# Reading a minibinder interface on RusA

The target is the endodeoxyribonuclease RusA from Cellulosilyticum: MAIRFTVPGEPKGKARPRVFNQGGKSHAMTPQDTLSYESLVKWVFTNTMEARKLQGEIEAKIVAMYPIPKAMTKKNRQLIDEGKLHPTKKPDLDNVAKIILDSLNKVAFDDDSQVTRLIVEKHFSDNPRVEVTLIERFEKK

The starting design is a helical minibinder of 78 residues: DEFEEQARKAAESLRKIIKEKRKYYSPSQLISMLKQLRELFEARAKRTSSKDRRKKFERMIKVAEELLAEVEEAKKKQ

In silico complex, binder last:
Amino acid sequence: MAIRFTVPGEPKGKARPRVFNQGGKSHAMTPQDTLSYESLVKWVFTNTMEARKLQGEIEAKIVAMYPIPKAMTKKNRQLIDEGKLHPTKKPDLDNVAKIILDSLNKVAFDDDSQVTRLIVEKHFSDNPRVEVTLIERFEKK
Amino acid sequence: DEFEEQARKAAESLRKIIKEKRKYYSPSQLISMLKQLRELFEARAKRTSSKDRRKKFERMIKVAEELLAEVEEAKKKQ
């Protein structure tokens, strides 16, 4: 059984608090930003899925769709359309995977230890989002 | 009755989530997110055979459209 859903908006990553002495220059997400994104992930799953909580081994695929920079050249835009050019900017994929899986803990599954295969990819898109696919394996016990 | 309460709570929680996100996201980012949510609910409303779930998704579409109008209005005033 495969469950697919989309978290709208630019990919976010699990943020860690950092101490800065530079007058509020930019930073990682605050704890409240993290809680807000996690709430959205939970909300989307809970309110758009008809699936029950997954109990078996899980393969998770997380595809992070990053916005295309407005100053992108026509050549680079064509490479994006052909699937040949990928984002090399933050958030890092490990942090994206962490916030998605943390958000689904106790919601889509009991513990993310059930995830035995994790696939995480970066792509550019005109429609920034995170696409999540969960494949439940109920092999013989 | 139980269905109406669940649908009302879901709509209320969406409004709270979007209100909180206004603190961290630009109007353009919020508009993009709300359009994606509307598309998601539209797809779910089409696919479900449940009359109750269809009504829930239709309520969510309406809430997304209301929030979208609010964010666009606020953007124009700035």

The site includes a helical stretch of the target, from Gln32 to Asn47, that displays Leu40 and Trp43. Beside it lie the target's loop at Thr48 to Glu50, its segment from Arg4 to Lys12, and Asn127 to Arg129. All structures and outcomes here come from models, and none has been checked by experiment.

Each round applies swaps to the reference, the best binder so far.

## Round 1

Introducing threonine in place of Met33 and lysine in place of Leu37 sharply lowers predicted affinity. Both original side chains, on binder helix 2, rest against the target's Pro8, and methionine also covers Gly9. The variant has no reliable pose. Polar groups probably suit this nonpolar patch poorly, though the two effects cannot be separated. The reference stands.

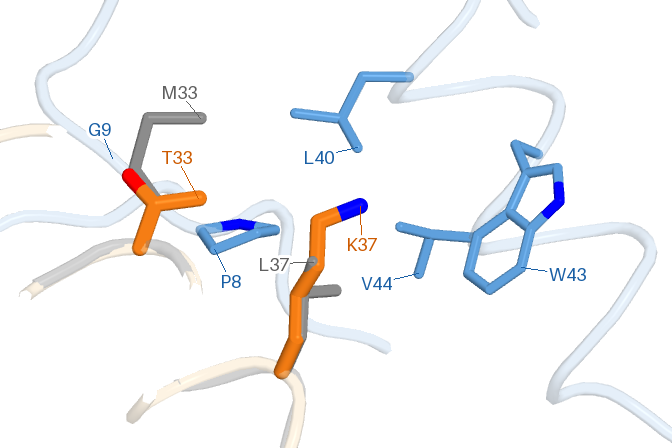
Lys37 and Thr33 overlaid on the earlier pose near target Pro8 and Gly9, with old side chains gray, new ones orange and target residues blue. These views use one predicted model apiece and draw its polar contacts as dashes; only those that persist from model to model count as bonds in the text.

## Round 2

With leucine in place of Tyr24, the modelled complex is about equally stable. On binder helix 1, tyrosine lies against the target's Gln32 and Asp33, while leucine reaches only Asp33. The ring seems dispensable here, but the swap is not adopted.

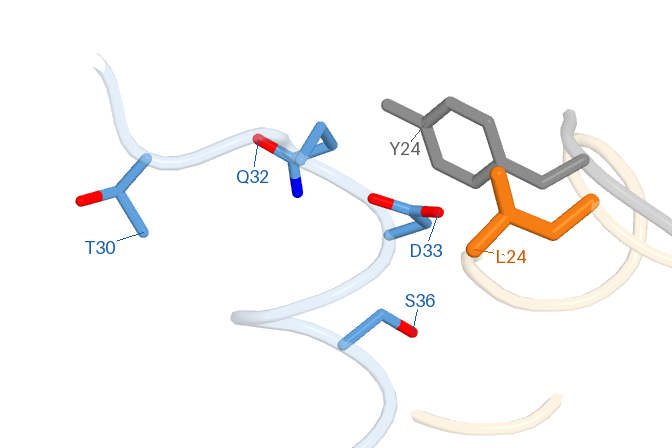
Leucine in place of Tyr24, near target Gln32 and Asp33.

## Round 3

Applied to this binder, asparagine in place of Ile17 with threonine in place of Ser32 is predicted to be detrimental. Ile17, on helix 1, meets the target's Leu40 and Trp43, whereas Ser32, on helix 2, only grazes its Asn127. The new pose is uncertain. An amide against hydrophobic side chains is the likelier problem, and neither swap is kept.

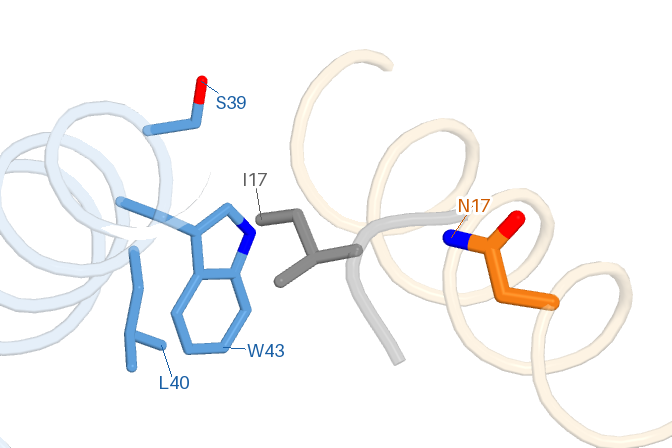
Asn17 overlaid on the earlier pose, near target Leu40 and Trp43.

## Round 4

The variant with glutamine in place of Phe57 is expected to bind worse. The ring extends from binder helix 3 onto the target's Thr48. Glutamine yields no dependable pose, perhaps because a flexible amide makes a poor cover for the threonine methyl group. Phe57 stays.

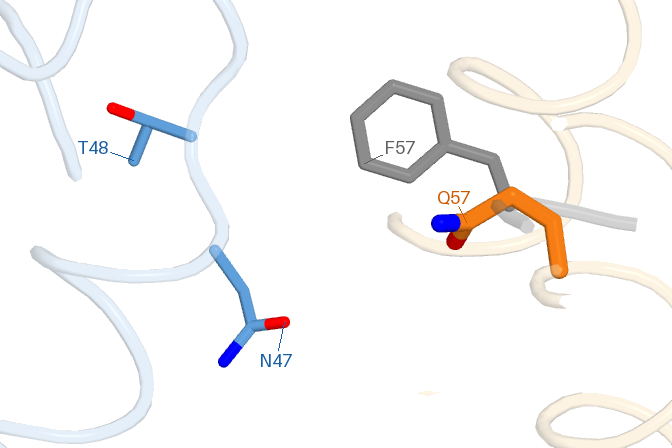
Glutamine in place of Phe57, near target Asn47 and Thr48.

## Round 5

With isoleucine in place of Lys21 and arginine in place of Leu37, predicted binding falls steeply. Lys21, on binder helix 1, hydrogen-bonds to the target's Ser36 and leans on its Leu40. Isoleucine cannot make that bond, and arginine puts charge where leucine met the target's Pro8. Either could explain the unresolved pose, and both are dropped.

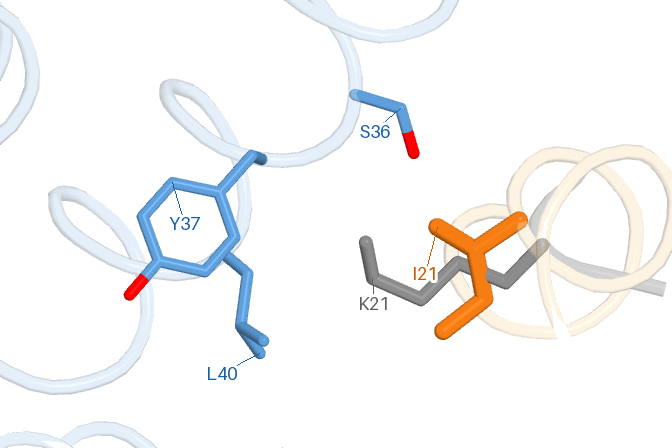
Ile21 overlaid on the earlier pose, near target Ser36 and Leu40.

## Round 6

For glutamate in place of Arg44, computed binding is lower. From binder helix 2, arginine hydrogen-bonds to the backbone of the target's Arg4 and Thr48. Glutamate cannot donate to backbone carbonyls, which may be why no convincing pose emerges. Arginine remains.

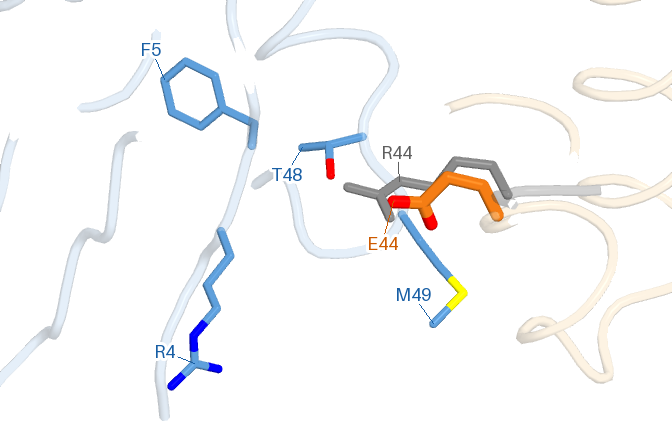
Glutamate in place of Arg44, near target Arg4 and Thr48.

## Round 7

Introducing glycine in place of Ile17 and aspartate in place of Leu40 decreases predicted affinity. Glycine removes the side chain facing the target's Trp43, and aspartate brings charge to where binder helix 2 covers the target's Thr48. Both also tend to destabilize helices. The pose is left in doubt, and the reference is unchanged.

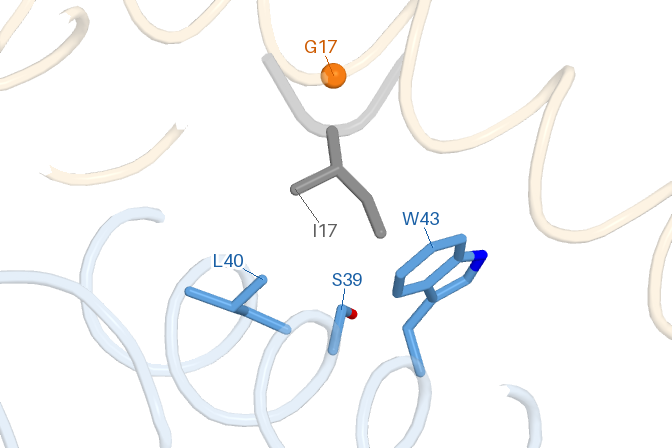
Gly17 overlaid on the earlier pose, near target Leu40 and Trp43.

## Round 8

With glutamate in place of Ser13 and phenylalanine in place of Gln36, the complex is predicted to be about as stable. Binder position 13 loses its hydrogen bond to the target's Trp43. Position 36 gives up bonds to the target's Asn127 and Pro128 backbone, keeps Pro8 and gains Thr6. The binder's Leu37 also reaches Trp43. New packing may offset the lost bonds, but the pair is not retained.

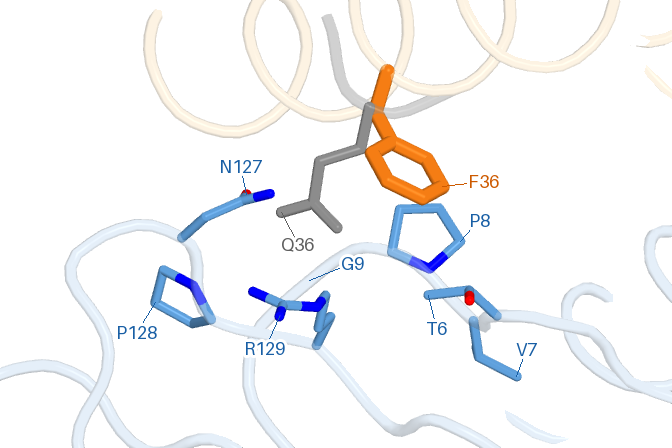
Phenylalanine in place of Gln36, near target Thr6, Pro8 and Asn127.

## Round 9

Valine in place of Ile17 is predicted to benefit binding. The shorter side chain keeps the target's Trp43 but releases its Leu40. The binder's Lys21 gains a hydrogen bond to the backbone of target Ser36, while binder Ala10 loses its backbone bond to Trp43. Helix 1 may settle differently, though these contacts do not fully explain the gain. This variant becomes the reference.

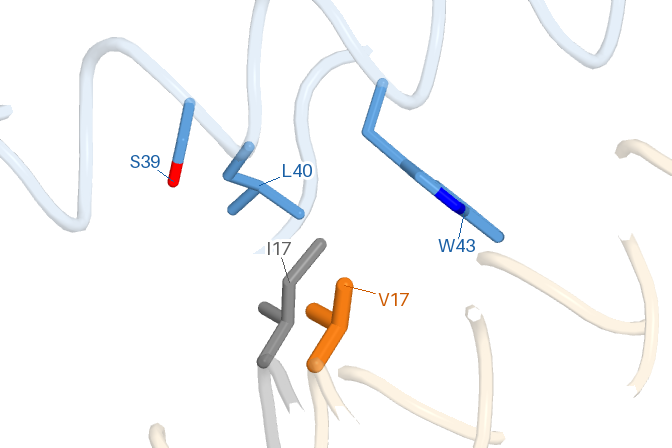
Valine in place of Ile17, near target Leu40 and Trp43.

## Round 10

The variant with histidine in place of Ala10 binds far worse in the model. Alanine, on binder helix 1, only brushes the target's Trp43 and Asn47, yet histidine leaves no trustworthy pose. A light contact may mark a spot with little spare room. Alanine stays.

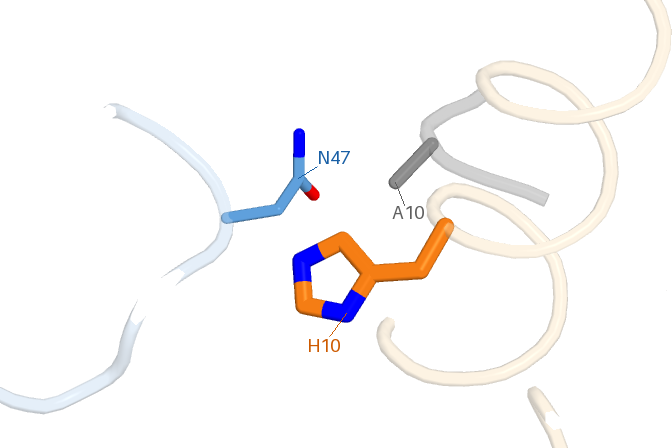
Histidine in place of Ala10, near target Asn47.

## Round 11

With histidine in place of Ala10 and phenylalanine in place of Leu37, predicted binding drops heavily, and the pose is again uncertain. Histidine alone does as much, so we learn little about a ring facing the target's Pro8. Neither swap is carried forward.

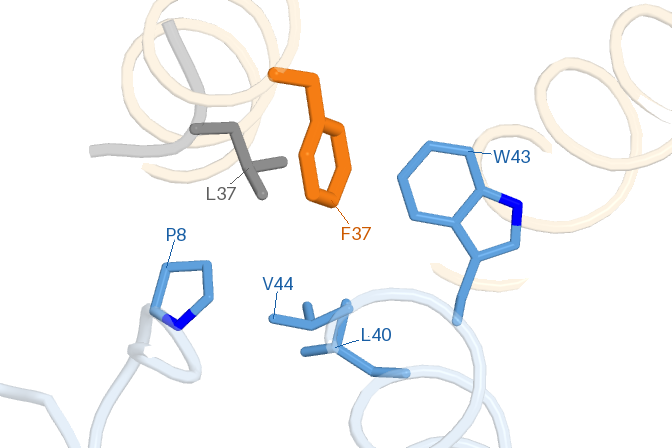
Phenylalanine in place of Leu37, near target Pro8 and Trp43.

## Round 12

For valine in place of Ala10 with arginine in place of Gln36, expected binding is much lower. Valine adds bulk near the target's Trp43. Arginine replaces an amide bonded to the target's Asn127 and Pro128, bringing positive charge toward its Arg129. Crowding or repulsion could underlie the lack of a clear pose. The reference holds.

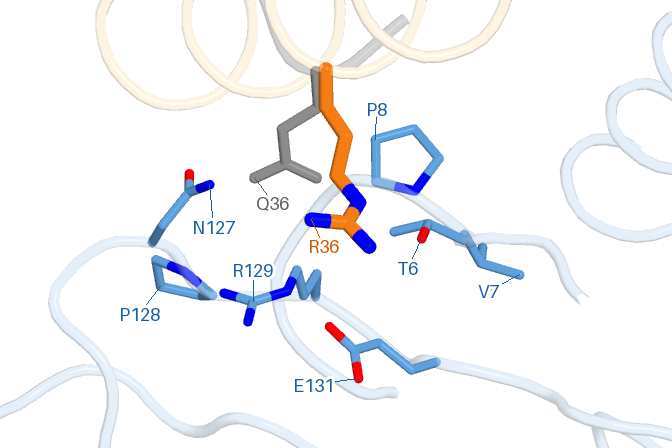
Arg36 overlaid on the earlier pose, near target Asn127, Pro128 and Arg129.

## Round 13

Introducing methionine in place of Gln29 and alanine in place of Ser32 greatly reduces predicted affinity. In the current reference, these binder helix 2 residues hydrogen-bond to the target's Glu10 and Asn127, respectively. Neither new side chain can stand in, which may explain why the pose is unreliable. Both swaps are discarded.

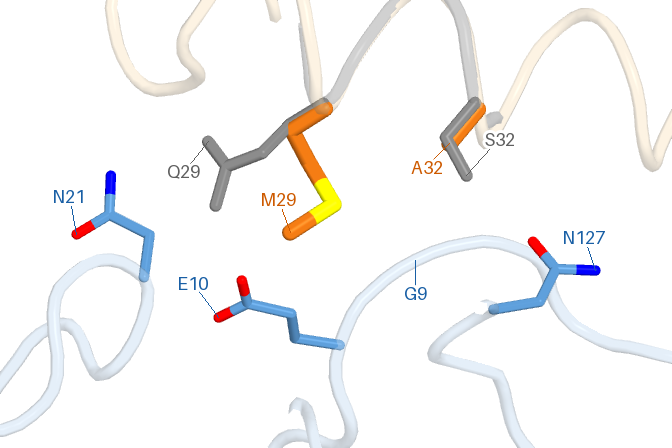
Met29 and Ala32 overlaid on the earlier pose, near target Glu10 and Asn127.

## Round 14

With glutamate in place of Ala10 and methionine in place of Leu37, the modelled complex is far less stable and its pose doubtful. Methionine preserves nonpolar character opposite the target's Pro8, so suspicion falls on another enlargement of binder position 10, though this is not isolated. The reference stands.

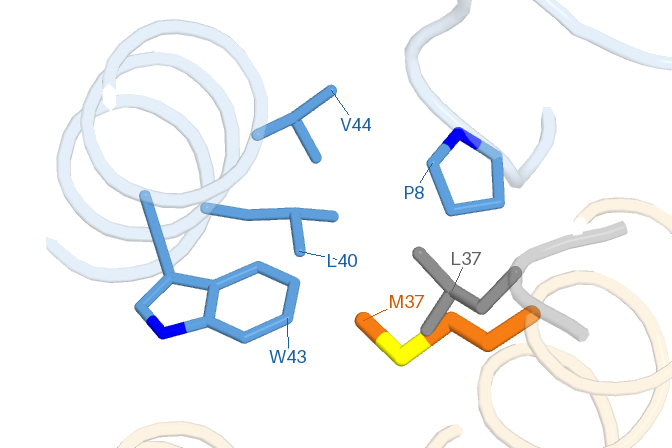
Methionine in place of Leu37, near target Pro8 and Trp43.

## Round 15

Phenylalanine in place of Tyr24 with tyrosine in place of Arg53 is predicted to be beneficial. The ring at binder position 24 shifts from the target's Asp33 to its Gln32 and Ser36. On helix 3, tyrosine lies against the target's Glu50, as arginine did, and the binder's own Thr48 gains a hydrogen bond to that glutamate. Credit cannot be divided, and both swaps enter the reference.

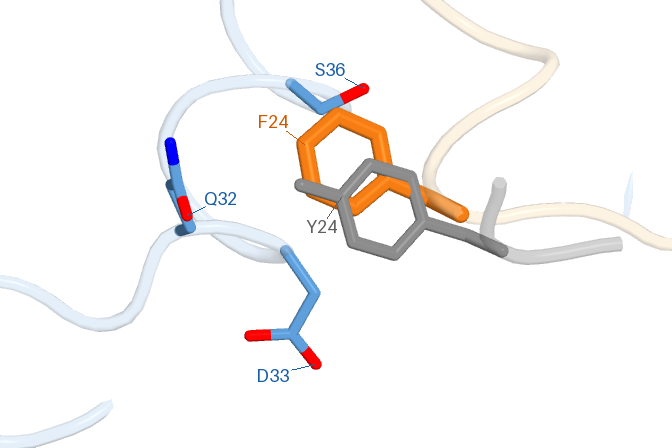
Phenylalanine in place of Tyr24, near target Gln32, Asp33 and Ser36.

## Round 16

The variant with phenylalanine in place of Gln36 and glutamine in place of Arg44 is expected to bind much worse, and it has no credible pose. Phenylalanine forfeits bonds to the target's Asn127 and Pro128, but was tolerated in round 8, in a different background. That points tentatively to glutamine being too short to bridge the target's Arg4 and Thr48 backbone. Neither is kept.

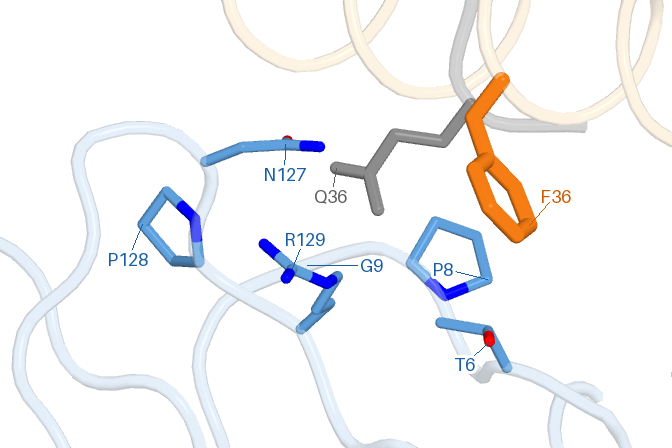
Phenylalanine in place of Gln36, near target Pro8, Asn127 and Pro128.

## Round 17

With phenylalanine in place of Leu14 and isoleucine in place of Leu40, predicted binding rises sharply. On binder helix 1, an aromatic ring now meets the target's Trp43 where leucine did. On helix 2, isoleucine keeps the target's Thr48 and adds its Thr6. Fuller nonpolar packing is a plausible cause, through either swap or both. The pair joins the reference.

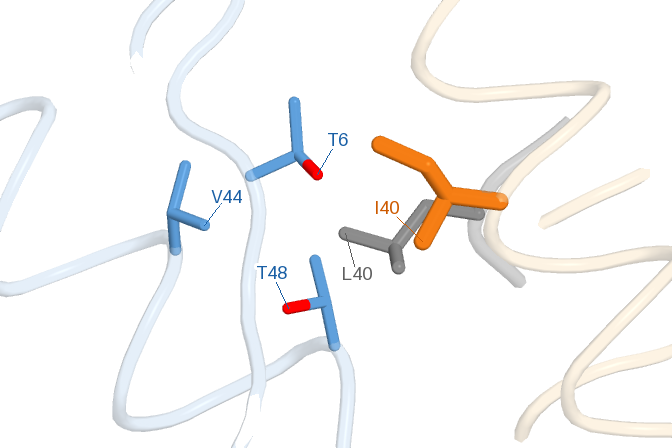
Isoleucine in place of binder Leu40, near target Thr6 and Thr48.

## Round 18

For leucine in place of both Phe41 and Lys56, computed binding is far lower, with no secure pose. Phe41, on binder helix 2, spans the target's Trp43 and Thr48, while Lys56, on helix 3, only skims its Thr46 and Asn47. Losing the broad ring is the likelier cost. Both swaps are rejected.

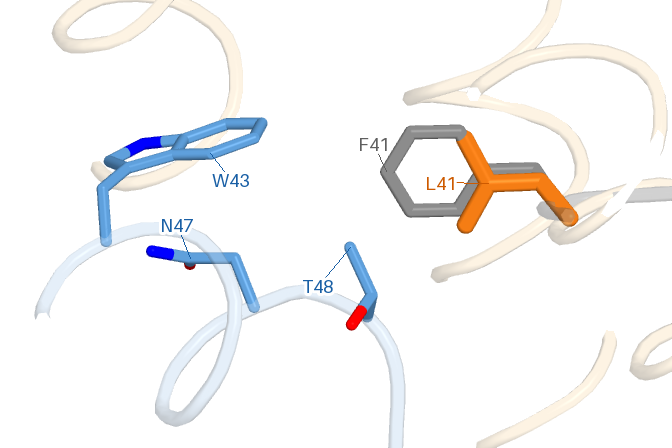
Leu41 overlaid on the earlier pose, near target Trp43 and Thr48.

## The resulting design

The best design comes from round 17: DEFEEQARKAAESFRKVIKEKRKFYSPSQLISMLKQLREIFEARAKRTSSKDYRKKFERMIKVAEELLAEVEEAKKKQ

It carries Phe14, Val17, Phe24, Ile40 and Tyr53. Its modelled interface is confident, and it is predicted to bind far better than the start.

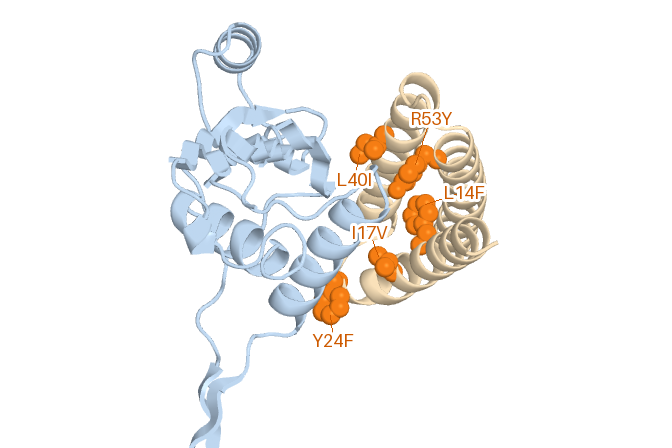
The final complex, with the target pale blue, the binder pale orange and side chains that differ from the start as orange spheres.

## What this target wants

The predictions favor a nonpolar cover over the target's Trp43, supplied by binder Phe14, Val17, Leu37, Phe41 and Met60. They favor similar packing on the target's Pro8, from binder Met33 and Leu37, and on its Thr48, from binder Ile40, Phe41 and Phe57.

Around this core, they favor long hydrogen-bond donors: binder Arg44 for the backbone of target Arg4 and Thr48, and binder Lys21 for target Ser36. Aromatic rings fit at binder positions 24 and 53, while position 36 can be more forgiving.

The models disfavor enlarging binder Ala10, replacing Arg44 with a shorter side chain, and putting polar or charged groups into the nonpolar patches. Removing both polar side chains at binder positions 29 and 32 also fares badly. Many of these lessons rest on paired swaps, so the single-swap evidence at positions 10, 17, 44 and 57 is the firmest.